# Mutating a minibinder against a Campylobacterales acyl carrier protein

The target is an acyl carrier protein from Campylobacterales, or possibly one domain of it. Its binding site is mostly helical, with adjoining loops.

Target sequence: MTRLEFDKKIKELDLTRKTFAEIANVSYSGISTNWKDDKEIPSWVEPFLYYYEKSKTFDTFLSAIEKYKDKD

The starting design, an 83-residue minibinder: SSRKLSPELRALIEEEAEEQVTYFLSLIPEVAKDGEDAPSEAAIMRFARRKLRRARRVLGGDDDDDEDEEEEVEAILRRLRAQ

Folding the sequences together gives this model.
Amino acid sequence: MTRLEFDKKIKELDLTRKTFAEIANVSYSGISTNWKDDKEIPSWVEPFLYYYEKSKTFDTFLSAIEKYKDKD
Amino acid sequence: SSRKLSPELRALIEEEAEEQVTYFLSLIPEVAKDGEDAPSEAAIMRFARRKLRRARRVLGGDDDDDEDEEEEVEAILRRLRAQ
């Protein structure tokens, strides 16, 4: 995963680099320092974002179910 | 009007929640490679546990007992490591 692909993917997930760092519990300054232009991003990042996206989709589904499971 | 969840829908939610826990736990070997610039194992376990807890609230709406979710996530991790 390239730096460009990472920035595009987090934007699609409504994340900034800062909020991504908070969610993943990593240093924001580490991202800025270590994930430079021509370097590939660490290998854990792409599958983490994939699973995070799946998790957000499931949360949306669960929220819809909660809305309709209660009795009138 | 509200409706109770069908057995089929309950099973689907439980299956998906376990699958998502399994997915997150499968990241543990990858994050171990990168040290301080990667999430800790504990952080990944918290992600997995929070997902399971969310799904269980939707299924049951019962008491919030974090020990049960933690035990289940640890059991899933043990199964993954045994493979």

Binder helices 1 and 2 and nearby loops cover a surface that includes target W44, Y51, F58 and I65. Nothing here is measured: the structures are predicted, and every binding outcome is inferred from them. All mutations are in the binder, and each mutant is built from and compared with the running best, initially the starting design.

## R to V at position 3, D to T at position 34

What do two β-branched side chains do? The mutant is predicted to be neutral and is not kept. In the opening loop, V3 rests against target Y68, which R3 only grazes. In helix 1, T34 retains the contact with target W44 and adds P42.

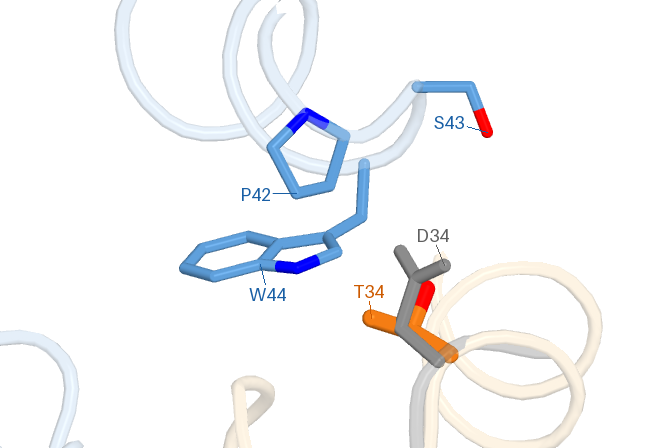
D to T at position 34 beside target P42, S43 and W44, with the old side chain gray, the new one orange and target residues blue. In every panel, a dashed line is a polar contact in that particular model; a bond that most other predictions lack is treated as absent in the text.

## F to H at position 24, R to E at position 46

How does a mutation in each helix fare? Expected affinity is about the same, so the running best stands. H24 only brushes target Y51 and S55, where F24 packs, and E46 loses a marginal contact with target N25.

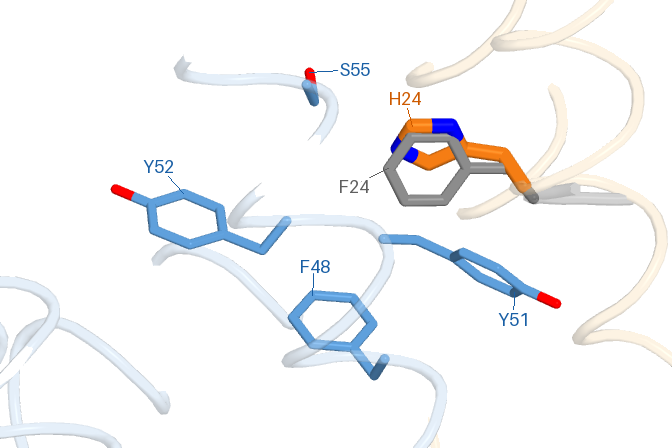
F to H at position 24, with target F48, Y51, Y52 and S55.

## R to A at position 54

Does helix 2 need this arginine? Its removal is predicted to be neutral and is not adopted. R54 lies against target L62, hydrogen-bonds to S63 and forms a salt bridge with E66, while alanine just reaches L62. Such polar bonds may gain little over bonds to water.

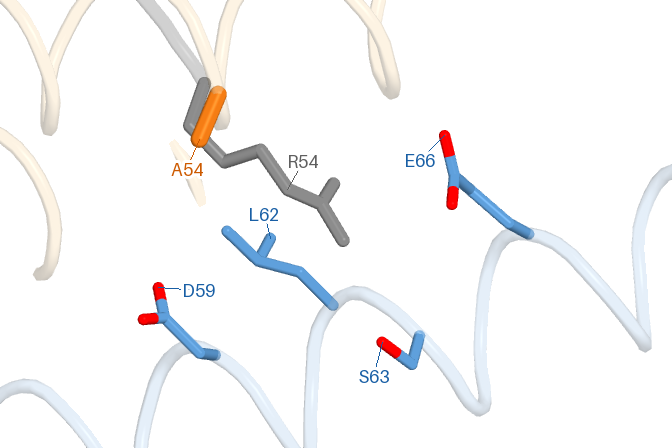
R to A at position 54, with target D59, L62, S63 and E66.

## S to T at position 1, E to L at position 30

What follows from changing two hydrogen-bonding residues? Predicted binding hardly moves, and neither mutation is kept. T1 loses a backbone hydrogen bond to target D72. In helix 1, L30 cannot bond to target S43 as glutamate does, but stays against W44.

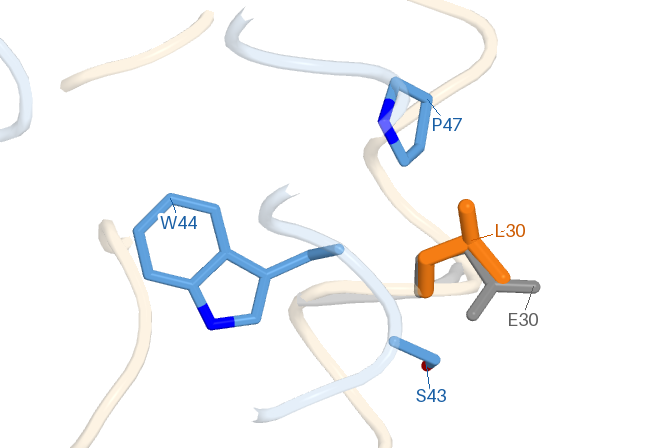
E to L at position 30, with target S43, W44 and P47.

## S to N at position 2, Q to N at position 20

Does asparagine suit the opening loop and helix 1? The pair is predicted to be neutral and is set aside. N2 loosens the contact with target K69. The shorter N20 keeps target F58 but loses S55 and the hydrogen bond to the K54 backbone.

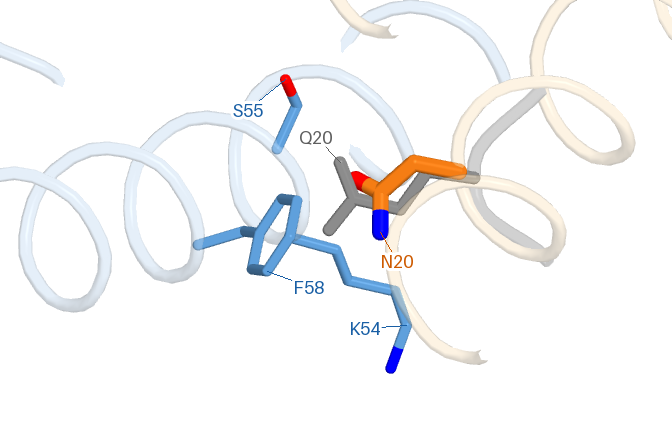
Q to N at position 20, with target K54, S55 and F58.

## A to I at positions 17 and 38

What happens when two interface alanines grow? The mutant is predicted to destabilize the complex severely and is discarded. A17 in helix 1 meets target F58, and loop residue A38 meets target W44. Crowding at either spot is plausible, but the mutant cannot be placed reliably on the target, so its contacts are unknown.

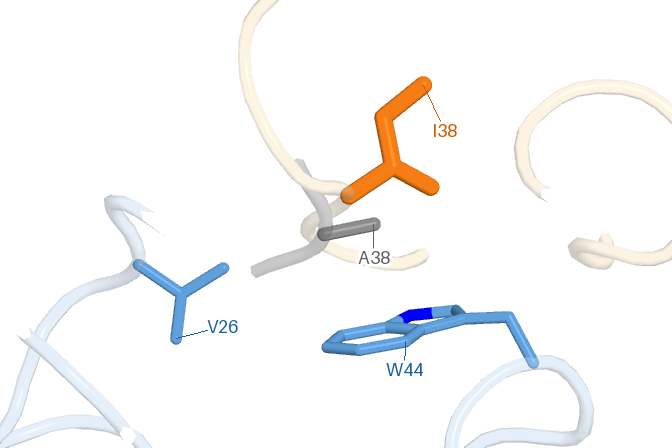
A to I at position 38, with target V26 and W44.

## L to F at position 12

What does a ring early in helix 1 contribute? Expected affinity is little changed, and leucine stays. F12 packs against target F61, which L12 scarcely reaches, but helix 2 loses contacts with target S55 and F58, perhaps offsetting the gain.

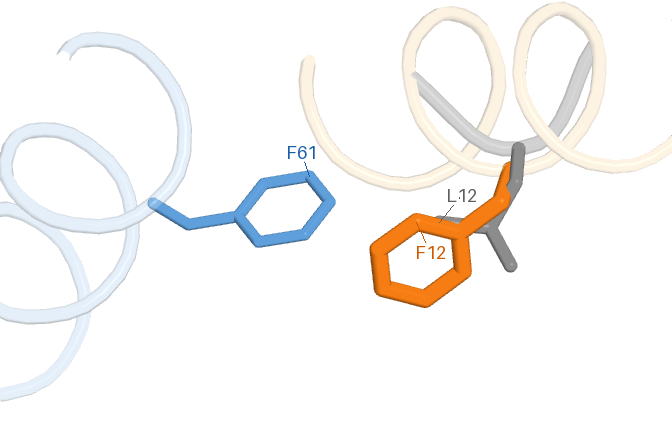
L to F at position 12, with target F61.

## S to R at position 1, A to F at position 38

How do larger loop residues fare? They are predicted to impair binding and are dropped. R1 loses the backbone bond to target D72. F38 keeps target W44, adding a backbone hydrogen bond to it and contact with V26. Meanwhile, target S43 switches partners from binder E30 to D34. The ring may force an unfavorable adjustment, though neither mutation is isolated.

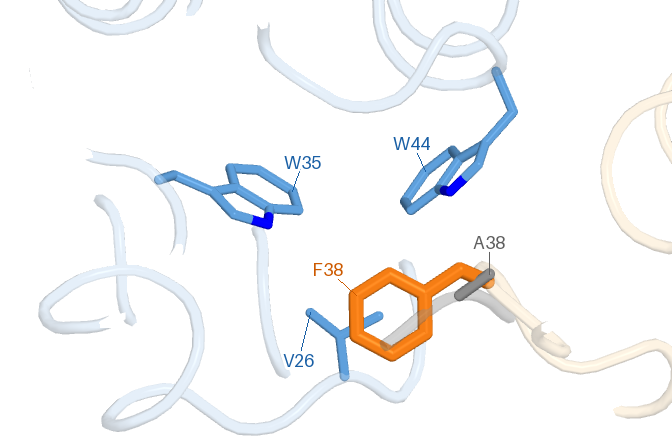
A to F at position 38, with target V26, W35 and W44.

## F to Q at position 24, K to I at position 51

What if one site turns polar and another nonpolar? The predicted effect is neutral, leaving the running best in place. Q24 only skims target Y51. In helix 2, I51 gives up lysine's hydrogen bonds to target S55 and salt bridge with D59. Binder R54 takes over that bridge, which may compensate.

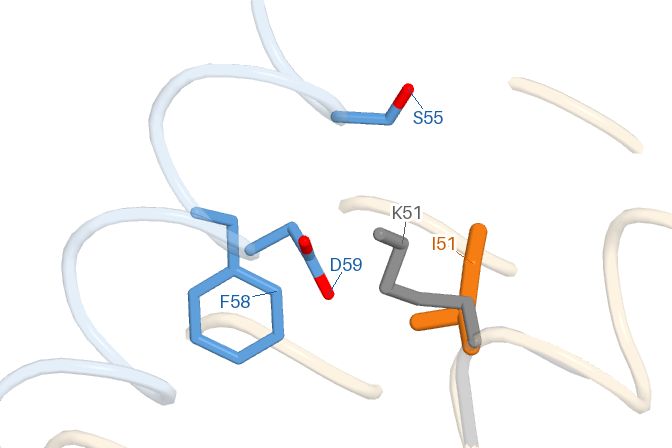
K to I at position 51, with target S55, F58 and D59.

## R to A at position 3

Does trimming this loop arginine matter? No real change in affinity is expected, and R3 stays. It only grazes target Y68 and K69, so little is lost when alanine makes no lasting contact.

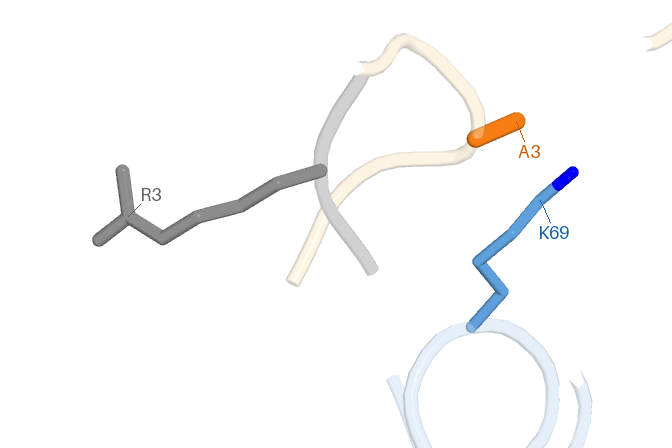
R to A at position 3 near target K69, with the old binder overlaid on the new pose.

## E to Y at position 16, Y to F at position 23, A to Q at position 38

How do these three combine? The mutant is predicted to be deleterious and is rejected. The positions still meet target F58, Y51 and W44, respectively, but binder Q20 loses its bond to target K54, and binder K51 leaves target F58. All three mutants that enlarge A38 fare worse, which suggests limited room, although each carries other mutations.

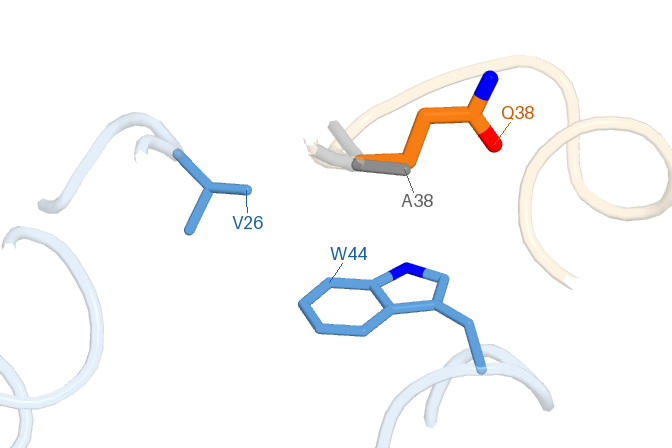
A to Q at position 38, with target V26 and W44.

## Y to Q at position 23, V to A at position 58

What comes of a smaller side chain in each helix? This pair is expected to enhance affinity and becomes the running best. Q23 still lies against target Y51. A58 loses target I65 but keeps L62, E66 and a backbone hydrogen bond to K69. Binder F24 gains target F48, so less bulk may let the helices settle differently. Neither mutation can be credited alone.

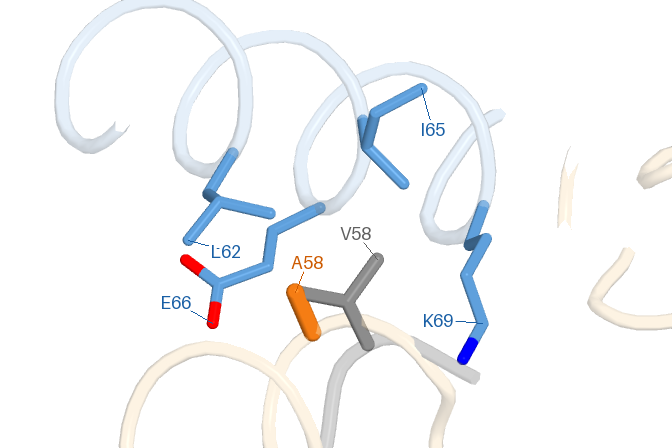
V to A at position 58, with target L62, I65, E66 and K69.

## S to W at position 1, E to I at position 30, V to I at position 31

What does added hydrophobic bulk do here? It is expected to reduce affinity and is not retained. W1 finds no steady partner. I30 replaces the hydrogen bond to target S43 with packing, and both isoleucines keep target W44. Binder Q20 loses its bond to target K54, but so does the neutral N20 mutant, leaving the cause unclear.

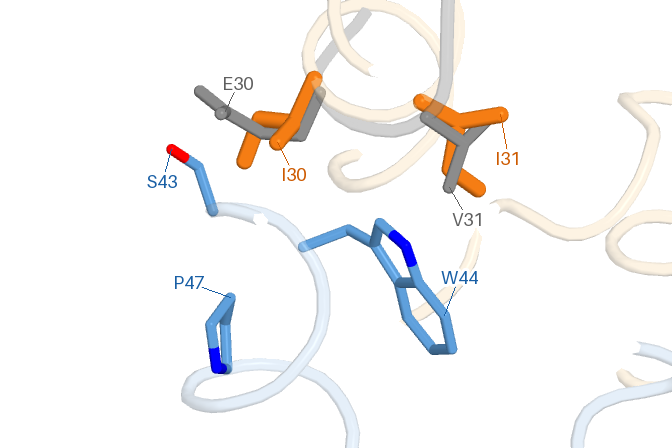
E to I at position 30 and V to I at position 31, with target S43, W44 and P47.

## E to Q at position 16

Does removing a charge from helix 1 matter? The mutation is predicted to improve binding and joins the running best. Both side chains rest on target F58, so the contacts do not explain the gain. A neutral amide may be easier than a carboxylate to shelter beside that ring.

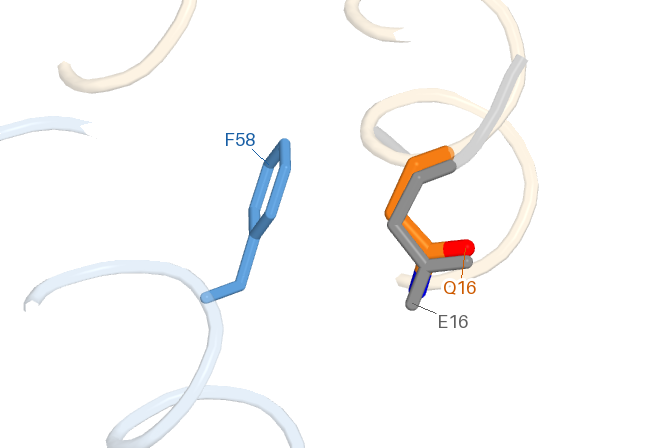
E to Q at position 16, with target F58.

## R to F at position 3, K to S at position 51

What happens without these two positive charges? The mutant is predicted to destabilize the complex and is dropped. In the running best, R3 touches target Y68 and K71 and shares a backbone hydrogen bond with K69, whereas F3 only packs against Y68 and K69. S51 loses target S55 and D59. Binder R54 picks up D59, as in the neutral I51 mutant, so losing lysine's bonds may not be the whole explanation.

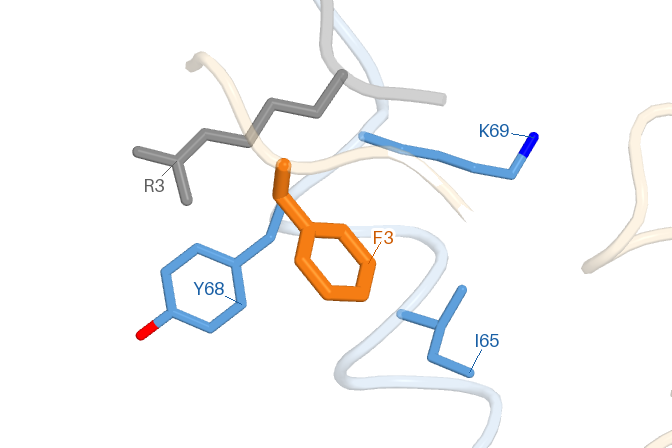
R to F at position 3 near target I65, Y68 and K69, with the old binder overlaid on the new pose.

## V to A at position 21, E to I at position 30, A to H at position 43

How does this set across both helices fare? It is predicted to be beneficial and becomes the running best. Position 21 has no steady target contact before or after. I30 again trades the bond to target S43 for packing and keeps W44. In helix 2, A43 meets only target N25, while H43 also reaches A24 and hydrogen-bonds to the I23 backbone. That reach may help, but no mutant isolates it.

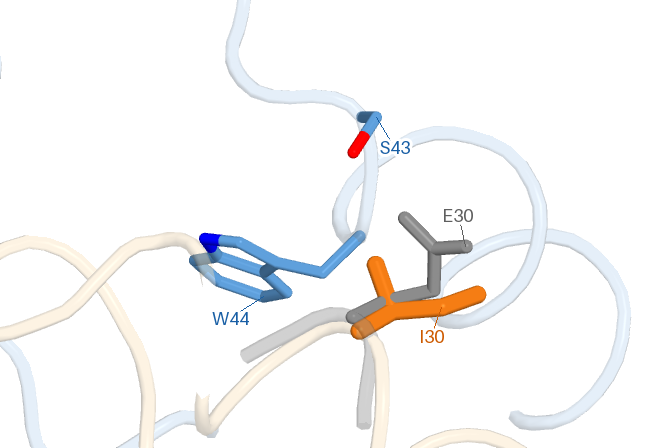
E to I at position 30, with target S43 and W44.

## The overall best and what this target wants

The overall best carries Q16, A21, Q23, I30, H43 and A58. Its interface is confidently modelled, and it is predicted to bind far better than the start.

Final sequence: SSRKLSPELRALIEEQAEEQATQFLSLIPIVAKDGEDAPSEAHIMRFARRKLRRARRALGGDDDDDEDEEEEVEAILRRLRAQ

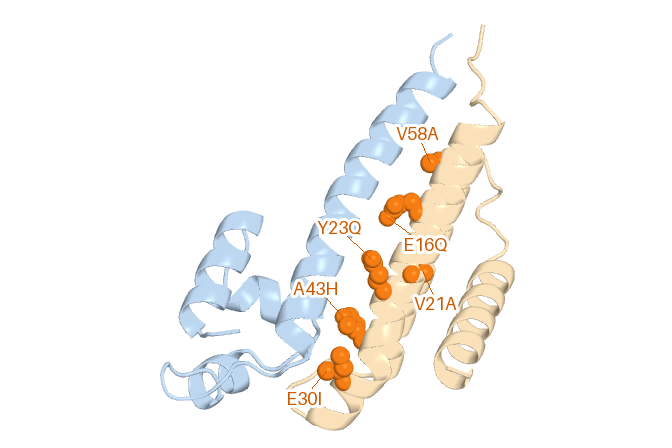
The final complex, with the target pale blue, the binder pale orange and side chains that differ from the start as orange spheres.

The predictions favor mostly nonpolar cover for the target's aromatic surface. Binder I30, V31, A38 and P39 surround target W44. Binder F24, L27, I44 and F47 cover target F48 and its neighbors, while binder L5 and I13 meet target I65. Glutamine suits position 16 beside target F58. As parts of combinations, the predictions also favor glutamine at 23, a small residue at 58 and a hydrogen-bonding histidine at 43.

Binder K51 and R54 pair with target D59 and E66, though each can be replaced in at least one mutant without predicted cost. The predictions argue for keeping A38 small, and perhaps A17, and against large residues at position 1, with the caution that these mutations always come with others. Extra contacts alone do not reliably improve predicted binding.